# Design review: an antibody Fv against a DUF1508 domain-containing protein

The starting design was an antibody Fv modelled across the strands and adjoining loops of a DUF1508 domain-containing protein from Gammaproteobacteria.

Starting design: VH: QVQLQESGPGLVKPSETLSLTCTVSGFSIRIDDRHWVRQAPGKGLEWLGVIYGSGSTDYNTPFTSRLTISVDTSKNQFSLKLSSVTAADTAVYYCARALVDPFNHWGQGTLVTVSS VL: EIVLTQSPDFQSVTPKEKVTITCRASQSVENLLHWYQQKPDQSPKLLIKHASTLASGIPSRFSGSGSGTDFTLTINSLEAEDAATYYCQQSFQYPYTFGQGTKLEIK

Target: MAATFELKTTPEQQFHFTLVDTDGIDLLIGGEYPSRQEAEQAISEVRTGSLMGHLIAAGKVPAGDSFFVIKNGGGEIIAKSQLFSSQMEFDSSLHQVKDNACVAEITDLTTGS

Every structure, gain and loss described here was computed rather than measured. Numbering is sequential along each chain, and antibody residues are marked VH or VL.

CDR-H3 lay against target Ile29 to Glu32 and Ile77 to Ala79. CDR-H1 reached target Thr10, His16, Asp26 and Ile29, while CDR-H2 covered the region around target Val61, Asp65 and Leu83. VL met target Gly75, Glu76, Val61 and Pro62.

## Step 1. VH Phe27Met + Ser56Gly + Asp58Asn + Asp101Asn

VH Phe27 rested on target Thr10 and His16, and VH Asp101 grazed target Glu32. VH Ser56 hydrogen-bonded to target Asp65, and VH Asp58 to the backbone of target Ala63.

For this variant, predicted affinity fell sharply relative to the start. No reliable pose emerged to explain the loss, and the starting design was kept.

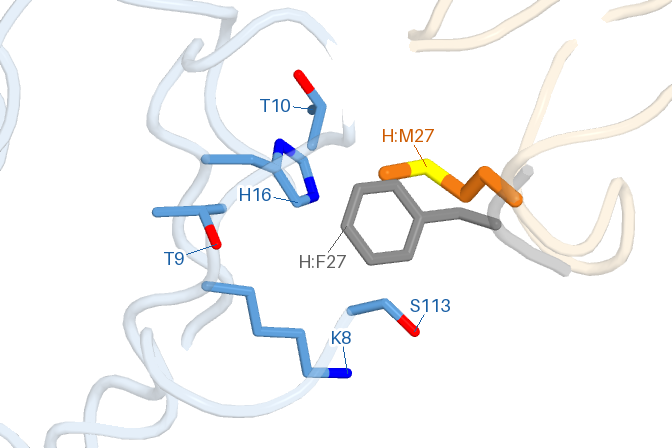
VH Phe27Met laid onto the starting pose, with the old side chain gray, the new one orange and target residues, including Thr10 and His16, blue. Here and below, any dashes link polar atoms that lie close in one sampled model; some don't hold up in repeat predictions, and the text doesn't count them.

## Step 2. VH Ile31Asn + Ser56Thr + Phe103Ile + VL Asn31Thr

VH Ile31 lay against target Asp26 and Ile29, while VH Phe103 had no steady target contact. VH Ser56 bonded to target Asp65, and VL Asn31 to the target Gly75 backbone.

The predicted effect on affinity was beneficial, making this the best design so far. VH Asn31 hydrogen-bonded to target Asp26 while still touching Ile29, and both threonines preserved their predecessors' bonds. VH Arg30 gained a salt bridge to target Asp26 and VH Leu99 packed more widely, although VH Ser54 lost its hydrogen bond and VH Val100 some packing. Polar partners plausibly suited the target carboxylate better than isoleucine, but no substitution was tested alone.

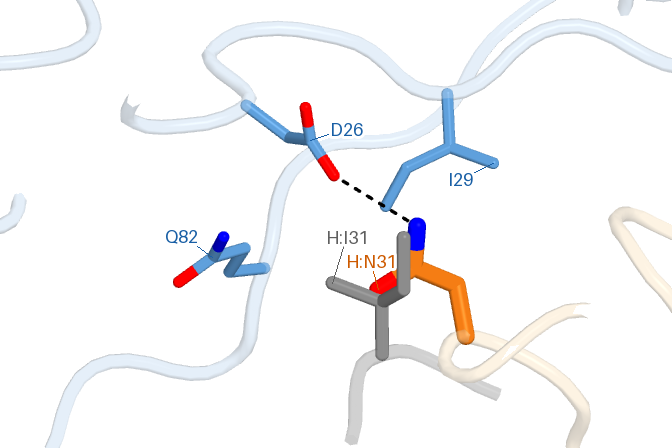
VH Ile31Asn with target Asp26, Ile29 and Gln82.

## Step 3. VL Leu32Asn + His50Trp

Both original residues touched target Ile77, and VL His50 also met target Glu76.

With this pair introduced, the computed verdict for binding was impairment, so it was dropped. VL Trp50 kept the histidine's partners, but VL Asn32 only brushed target Ile77. Reduced hydrophobic cover of that isoleucine was a likely cost.

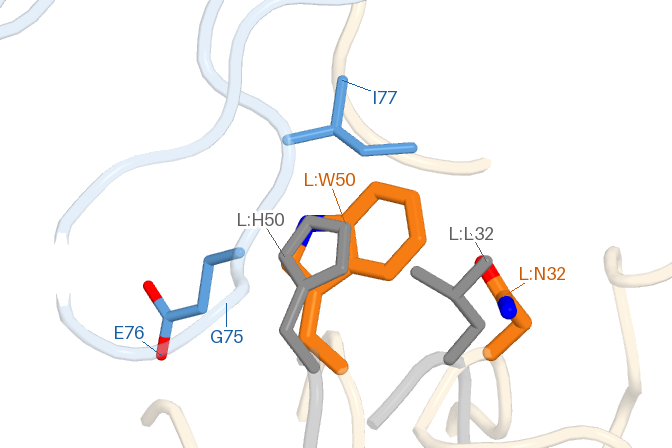
VL Leu32Asn + His50Trp with target Gly75, Glu76 and Ile77.

## Step 4. VH Phe27Tyr + Asp33Thr + Leu99Phe + Asp101Thr

VH Phe27 sat on target Thr10 and Pro11, VH Asp33 formed a salt bridge with target Lys80, and VH Asp101 skimmed target Ile77. VH Leu99 nestled among target His16, Ile29, Gly31 and Glu32.

Predicted affinity dropped far below that of the step 2 design. The complex could not be placed reliably, so removal of the salt bridge remained only a possible cause.

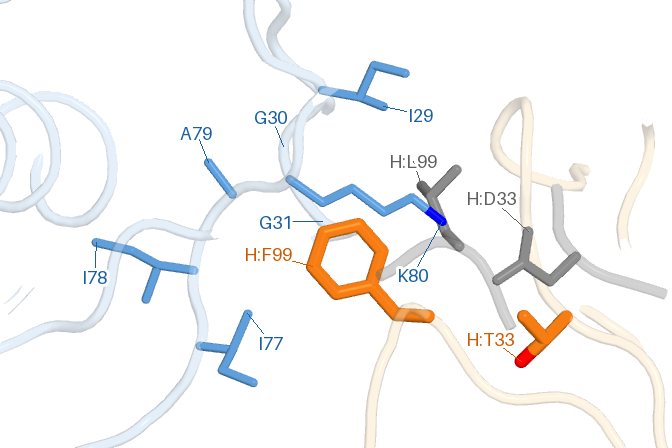
VH Asp33Thr + Leu99Phe with target Ile29 to Gly31 and Ile77 to Lys80.

## Step 5. VL Leu32Ile + His50Met

VL Leu32 covered target Ile77, and VL His50 spanned target Glu76 and Ile77.

The modelled effect on affinity was detrimental. VL Ile32 made no steady contact, VL Met50 merely grazed target Gly75, and VL Thr31 lost its hydrogen bond. Hydrophobicity alone appeared insufficient here without the appropriate shape.

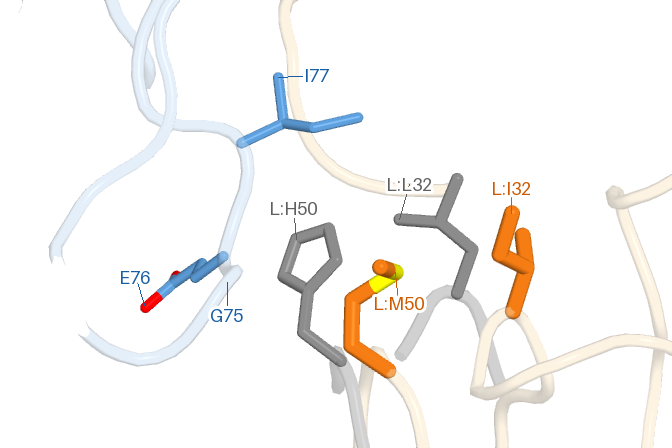
VL Leu32Ile + His50Met with target Gly75, Glu76 and Ile77.

## Step 6. VH Phe27Asn + Tyr52Ile + Thr56Lys + Asp58Ile

VH Phe27 contacted target Thr10 and Pro11, and VH Tyr52 bridged target Val61 and Leu83. VH Thr56 and Asp58 hydrogen-bonded to target Asp65 and Ala63, respectively.

The computed verdict for binding was severe impairment. VH Lys56 formed a salt bridge with target Asp65, but VH Asn27 disengaged, VH Ile52 retained only target Leu83, and VH Ile58 touched target Val61 instead of bonding to Ala63. These losses probably outweighed the new charge pair.

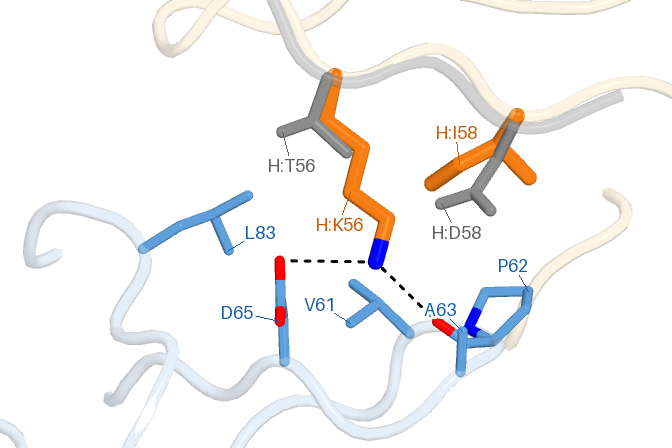
VH Thr56Lys + Asp58Ile with target Val61 to Ala63, Asp65 and Leu83.

## Step 7. VH Ser54Ile + Asp58Ser

VH Ser54 scarcely reached target Leu83, whereas VH Asp58 lay against target Pro62 and Ala63, bonding to the latter's backbone.

Predicted affinity fell relative to the best design so far. VH Ile54 found no steady partner, and VH Ser58 kept only target Pro62. Serine was probably too short to reproduce the backbone bond.

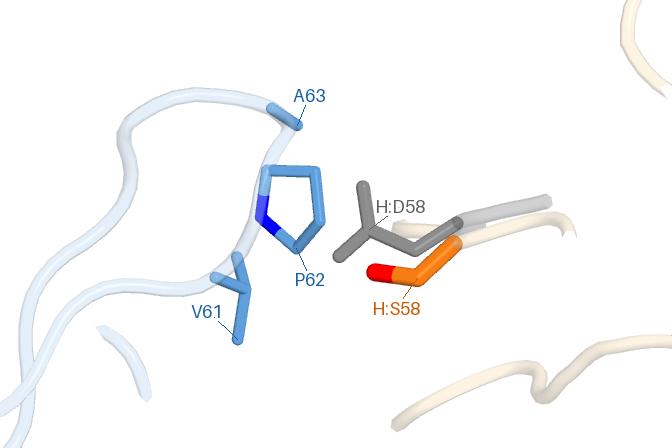
VH Asp58Ser with target Val61, Pro62 and Ala63.

## Step 8. VH Asp33Trp + Arg97Phe + His105Asn + VL Thr31Asn

VH Asp33 and Arg97 formed salt bridges with target Lys80 and Glu32, respectively. VH His105 brushed target Glu32, and VL Thr31 bonded to target Gly75.

The expected effect on affinity was strongly detrimental. VH Trp33 contacted target Val61, Phe67, Lys80 and Leu83, and VL Asn31 kept the backbone bond. However, VH Phe97 and Asn105 had no steady partners, and VH Thr56 lost its bond. Added aromatic packing apparently could not replace complementary charges.

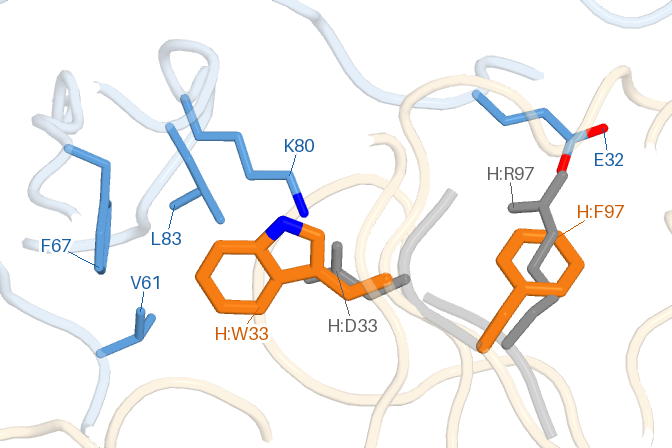
VH Asp33Trp + Arg97Phe with target Glu32, Val61, Phe67, Lys80 and Leu83.

## Step 9. VH Tyr52Val + VL Leu32Trp

VH Tyr52 spanned target Val61 and Leu83, and VL Leu32 rested on target Ile77.

With these substitutions, modelled binding was greatly impaired. VH Val52 reached only target Leu83, while VL Trp32 spread over target Phe67, Val69 and Ile77. VH Asp58 and VL Thr31 both lost their bonds to the target backbone, suggesting that the size changes disturbed the Fv's seating.

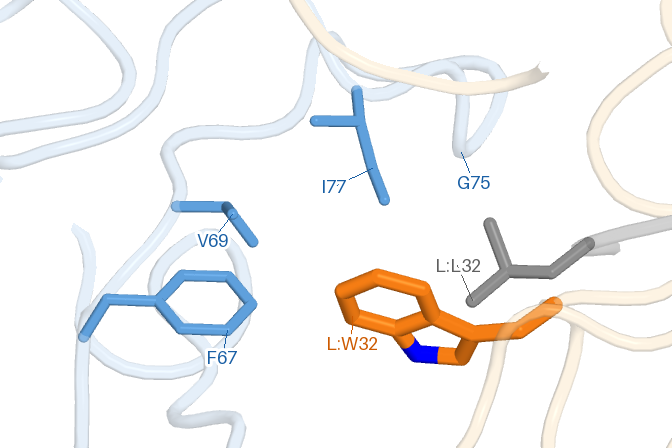
VL Leu32Trp with target Phe67, Val69, Gly75 and Ile77.

## Step 10. VH Tyr52Glu + Asp58Trp

VH Tyr52 covered target Val61 and Leu83, and VH Asp58 held target Pro62 and Ala63.

Predicted affinity fell steeply, and no dependable pose was found. A carboxylate facing hydrophobic residues and a bulky ring replacing a hydrogen-bond acceptor were both plausible liabilities.

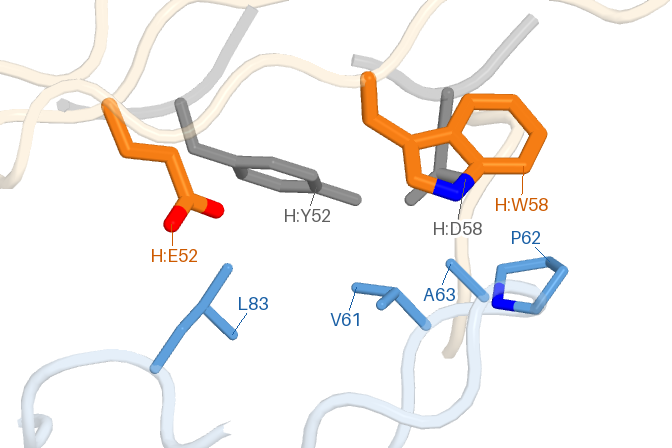
VH Tyr52Glu + Asp58Trp with target Val61 to Ala63 and Leu83.

## Step 11. VH Asp33Asn + Leu99Val

VH Asp33 paired with target Lys80. VH Leu99 made a backbone hydrogen bond with that lysine and touched target His16, Ile29, Gly31 and Glu32.

The computed effect on affinity was highly detrimental. Neutral VH Asn33 hardly reached target Lys80, and the shorter VH Val99 kept the backbone bond but lost target His16 and Ile29. Missing charge, reduced packing or both could have been responsible.

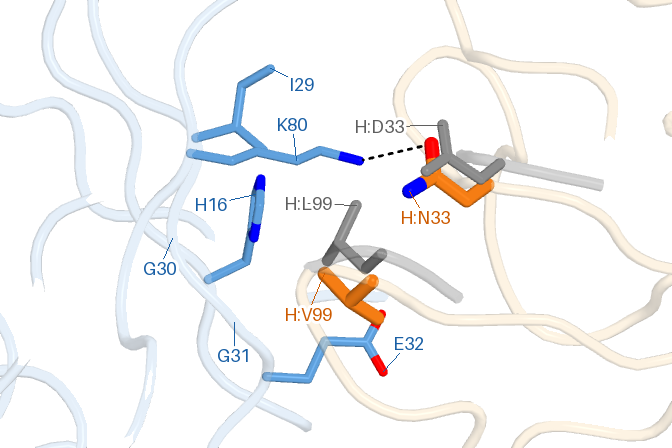
VH Asp33Asn + Leu99Val with target His16, Ile29 to Glu32 and Lys80.

## Step 12. VH Asp58Asn + Val100Trp

VH Asp58 bonded to target Ala63, and VH Val100 fitted against target Gly30, Ile77 and Ala79.

The predicted verdict for binding was severe impairment, with no trustworthy pose. Tryptophan may have been too large for the valine's site, although its effect could not be separated from that of VH Asp58Asn.

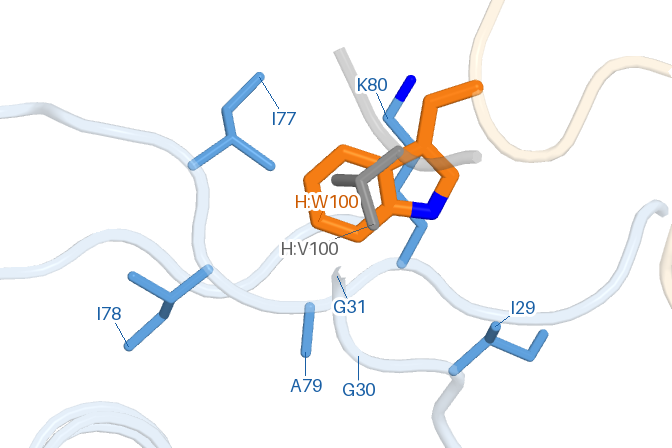
VH Val100Trp with target Ile29 to Gly31 and Ile77 to Lys80.

## Step 13. VH Ile29Val + Leu99Phe

Both original residues touched target His16, and VH Leu99 also covered target Ile29, Gly31 and Glu32.

For this variant, computed affinity fell far below that of the best design so far. VH Val29 lost steady contact, VH Phe99 lost target Ile29, and VH Asp58 no longer packed against target Ala63. Valine at VH 99 had also missed target Ile29, suggesting that leucine's shape mattered.

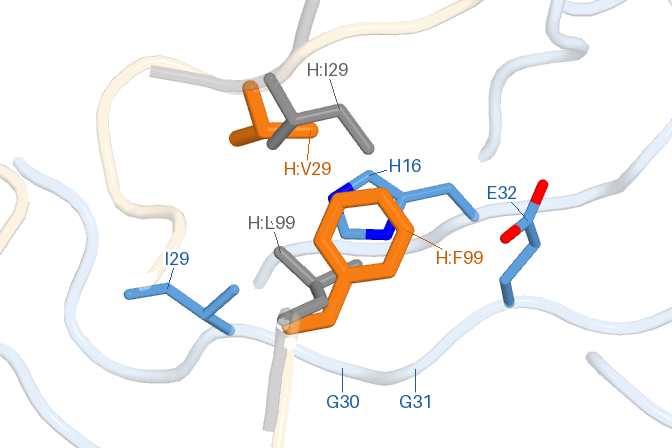
VH Ile29Val + Leu99Phe with target His16 and Ile29 to Glu32.

## Step 14. VH Val100Pro + VL Tyr94Arg

VH Val100 contacted target Gly30, Ile77 and Ala79, while VL Tyr94 leaned on target Pro62.

The predicted effect on affinity was strongly detrimental. VH Pro100 touched only target Ala79 and Lys80, and VH Asp58 lost its hydrogen bond. VL Arg94 kept target Pro62 but brought a positive charge near target Lys80. Repulsion and altered packing may both have contributed.

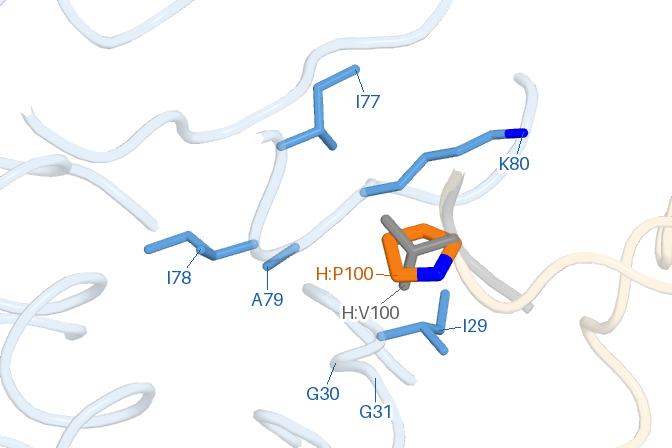
VH Val100Pro with target Ile29 to Gly31 and Ile77 to Lys80.

## Step 15. VH Ile29Phe + VL Glu30Asp

In the step 2 design, still the best so far, VH Ile29 touched target His16 and VL Glu30 formed a salt bridge with target Lys71.

The computed verdict for binding was improvement, and both substitutions were kept. VH Phe29 reached target Glu32 as well as His16, and VL Thr53 gained contact with target Glu76. VL Asp30 had no steady partner, and VH Leu99 gave up target His16. The ring's broader packing may have outweighed these losses, though neither substitution was isolated.

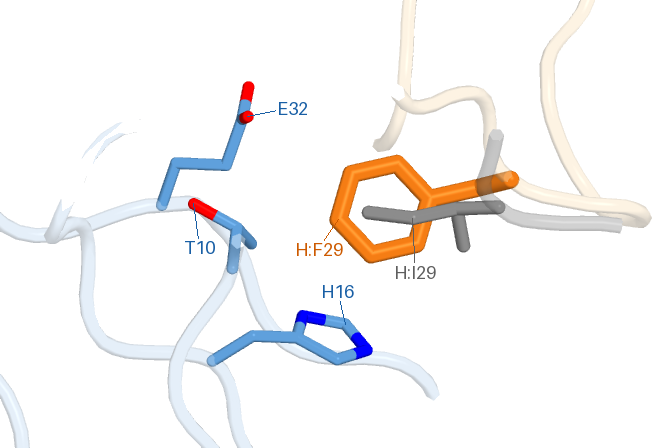
VH Ile29Phe with target Thr10, His16 and Glu32.

## The resulting design

The best design overall combined VH Ile29Phe + Ile31Asn + Ser56Thr + Phe103Ile with VL Glu30Asp + Asn31Thr. Its interface was confidently modelled, and its predicted binding was far better than at the start.

Final design: VH: QVQLQESGPGLVKPSETLSLTCTVSGFSFRNDDRHWVRQAPGKGLEWLGVIYGSGTTDYNTPFTSRLTISVDTSKNQFSLKLSSVTAADTAVYYCARALVDPINHWGQGTLVTVSS VL: EIVLTQSPDFQSVTPKEKVTITCRASQSVDTLLHWYQQKPDQSPKLLIKHASTLASGIPSRFSGSGSGTDFTLTINSLEAEDAATYYCQQSFQYPYTFGQGTKLEIK

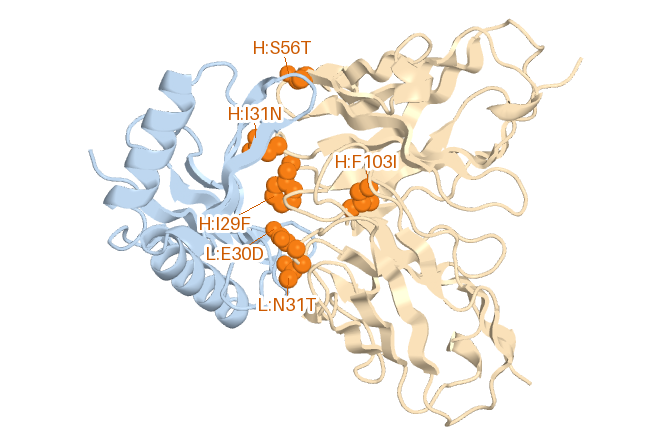
The final complex, with the target pale blue, the binder pale orange and side chains that differ from the start as orange spheres.

## What this target wants

Because substitutions came in groups, preferences at single positions remain inferences. The predictions favored a closely fitted aliphatic center: VH Leu99 on target Ile29, VH Val100 on target Ile77 and Ala79, and VL Leu32 on target Ile77. Around it they favored aromatic rings, with VH Phe27 on target Thr10 and Pro11, VH Phe29 on target His16 and Glu32, and VH Tyr52 across target Val61 and Leu83.

The favored charges were an acid at VH 33 for target Lys80 and a base at VH 97 for target Glu32. Compact polar residues at VH 31, VH 56, VH 58 and VL 31 supplied hydrogen bonds to target Asp26, Asp65, Ala63 and Gly75, respectively.

The predictions argued against neutralizing those salt bridges, reshaping the central aliphatic residues, replacing VH Tyr52 or Asp58, or placing a positive charge beside target Lys80.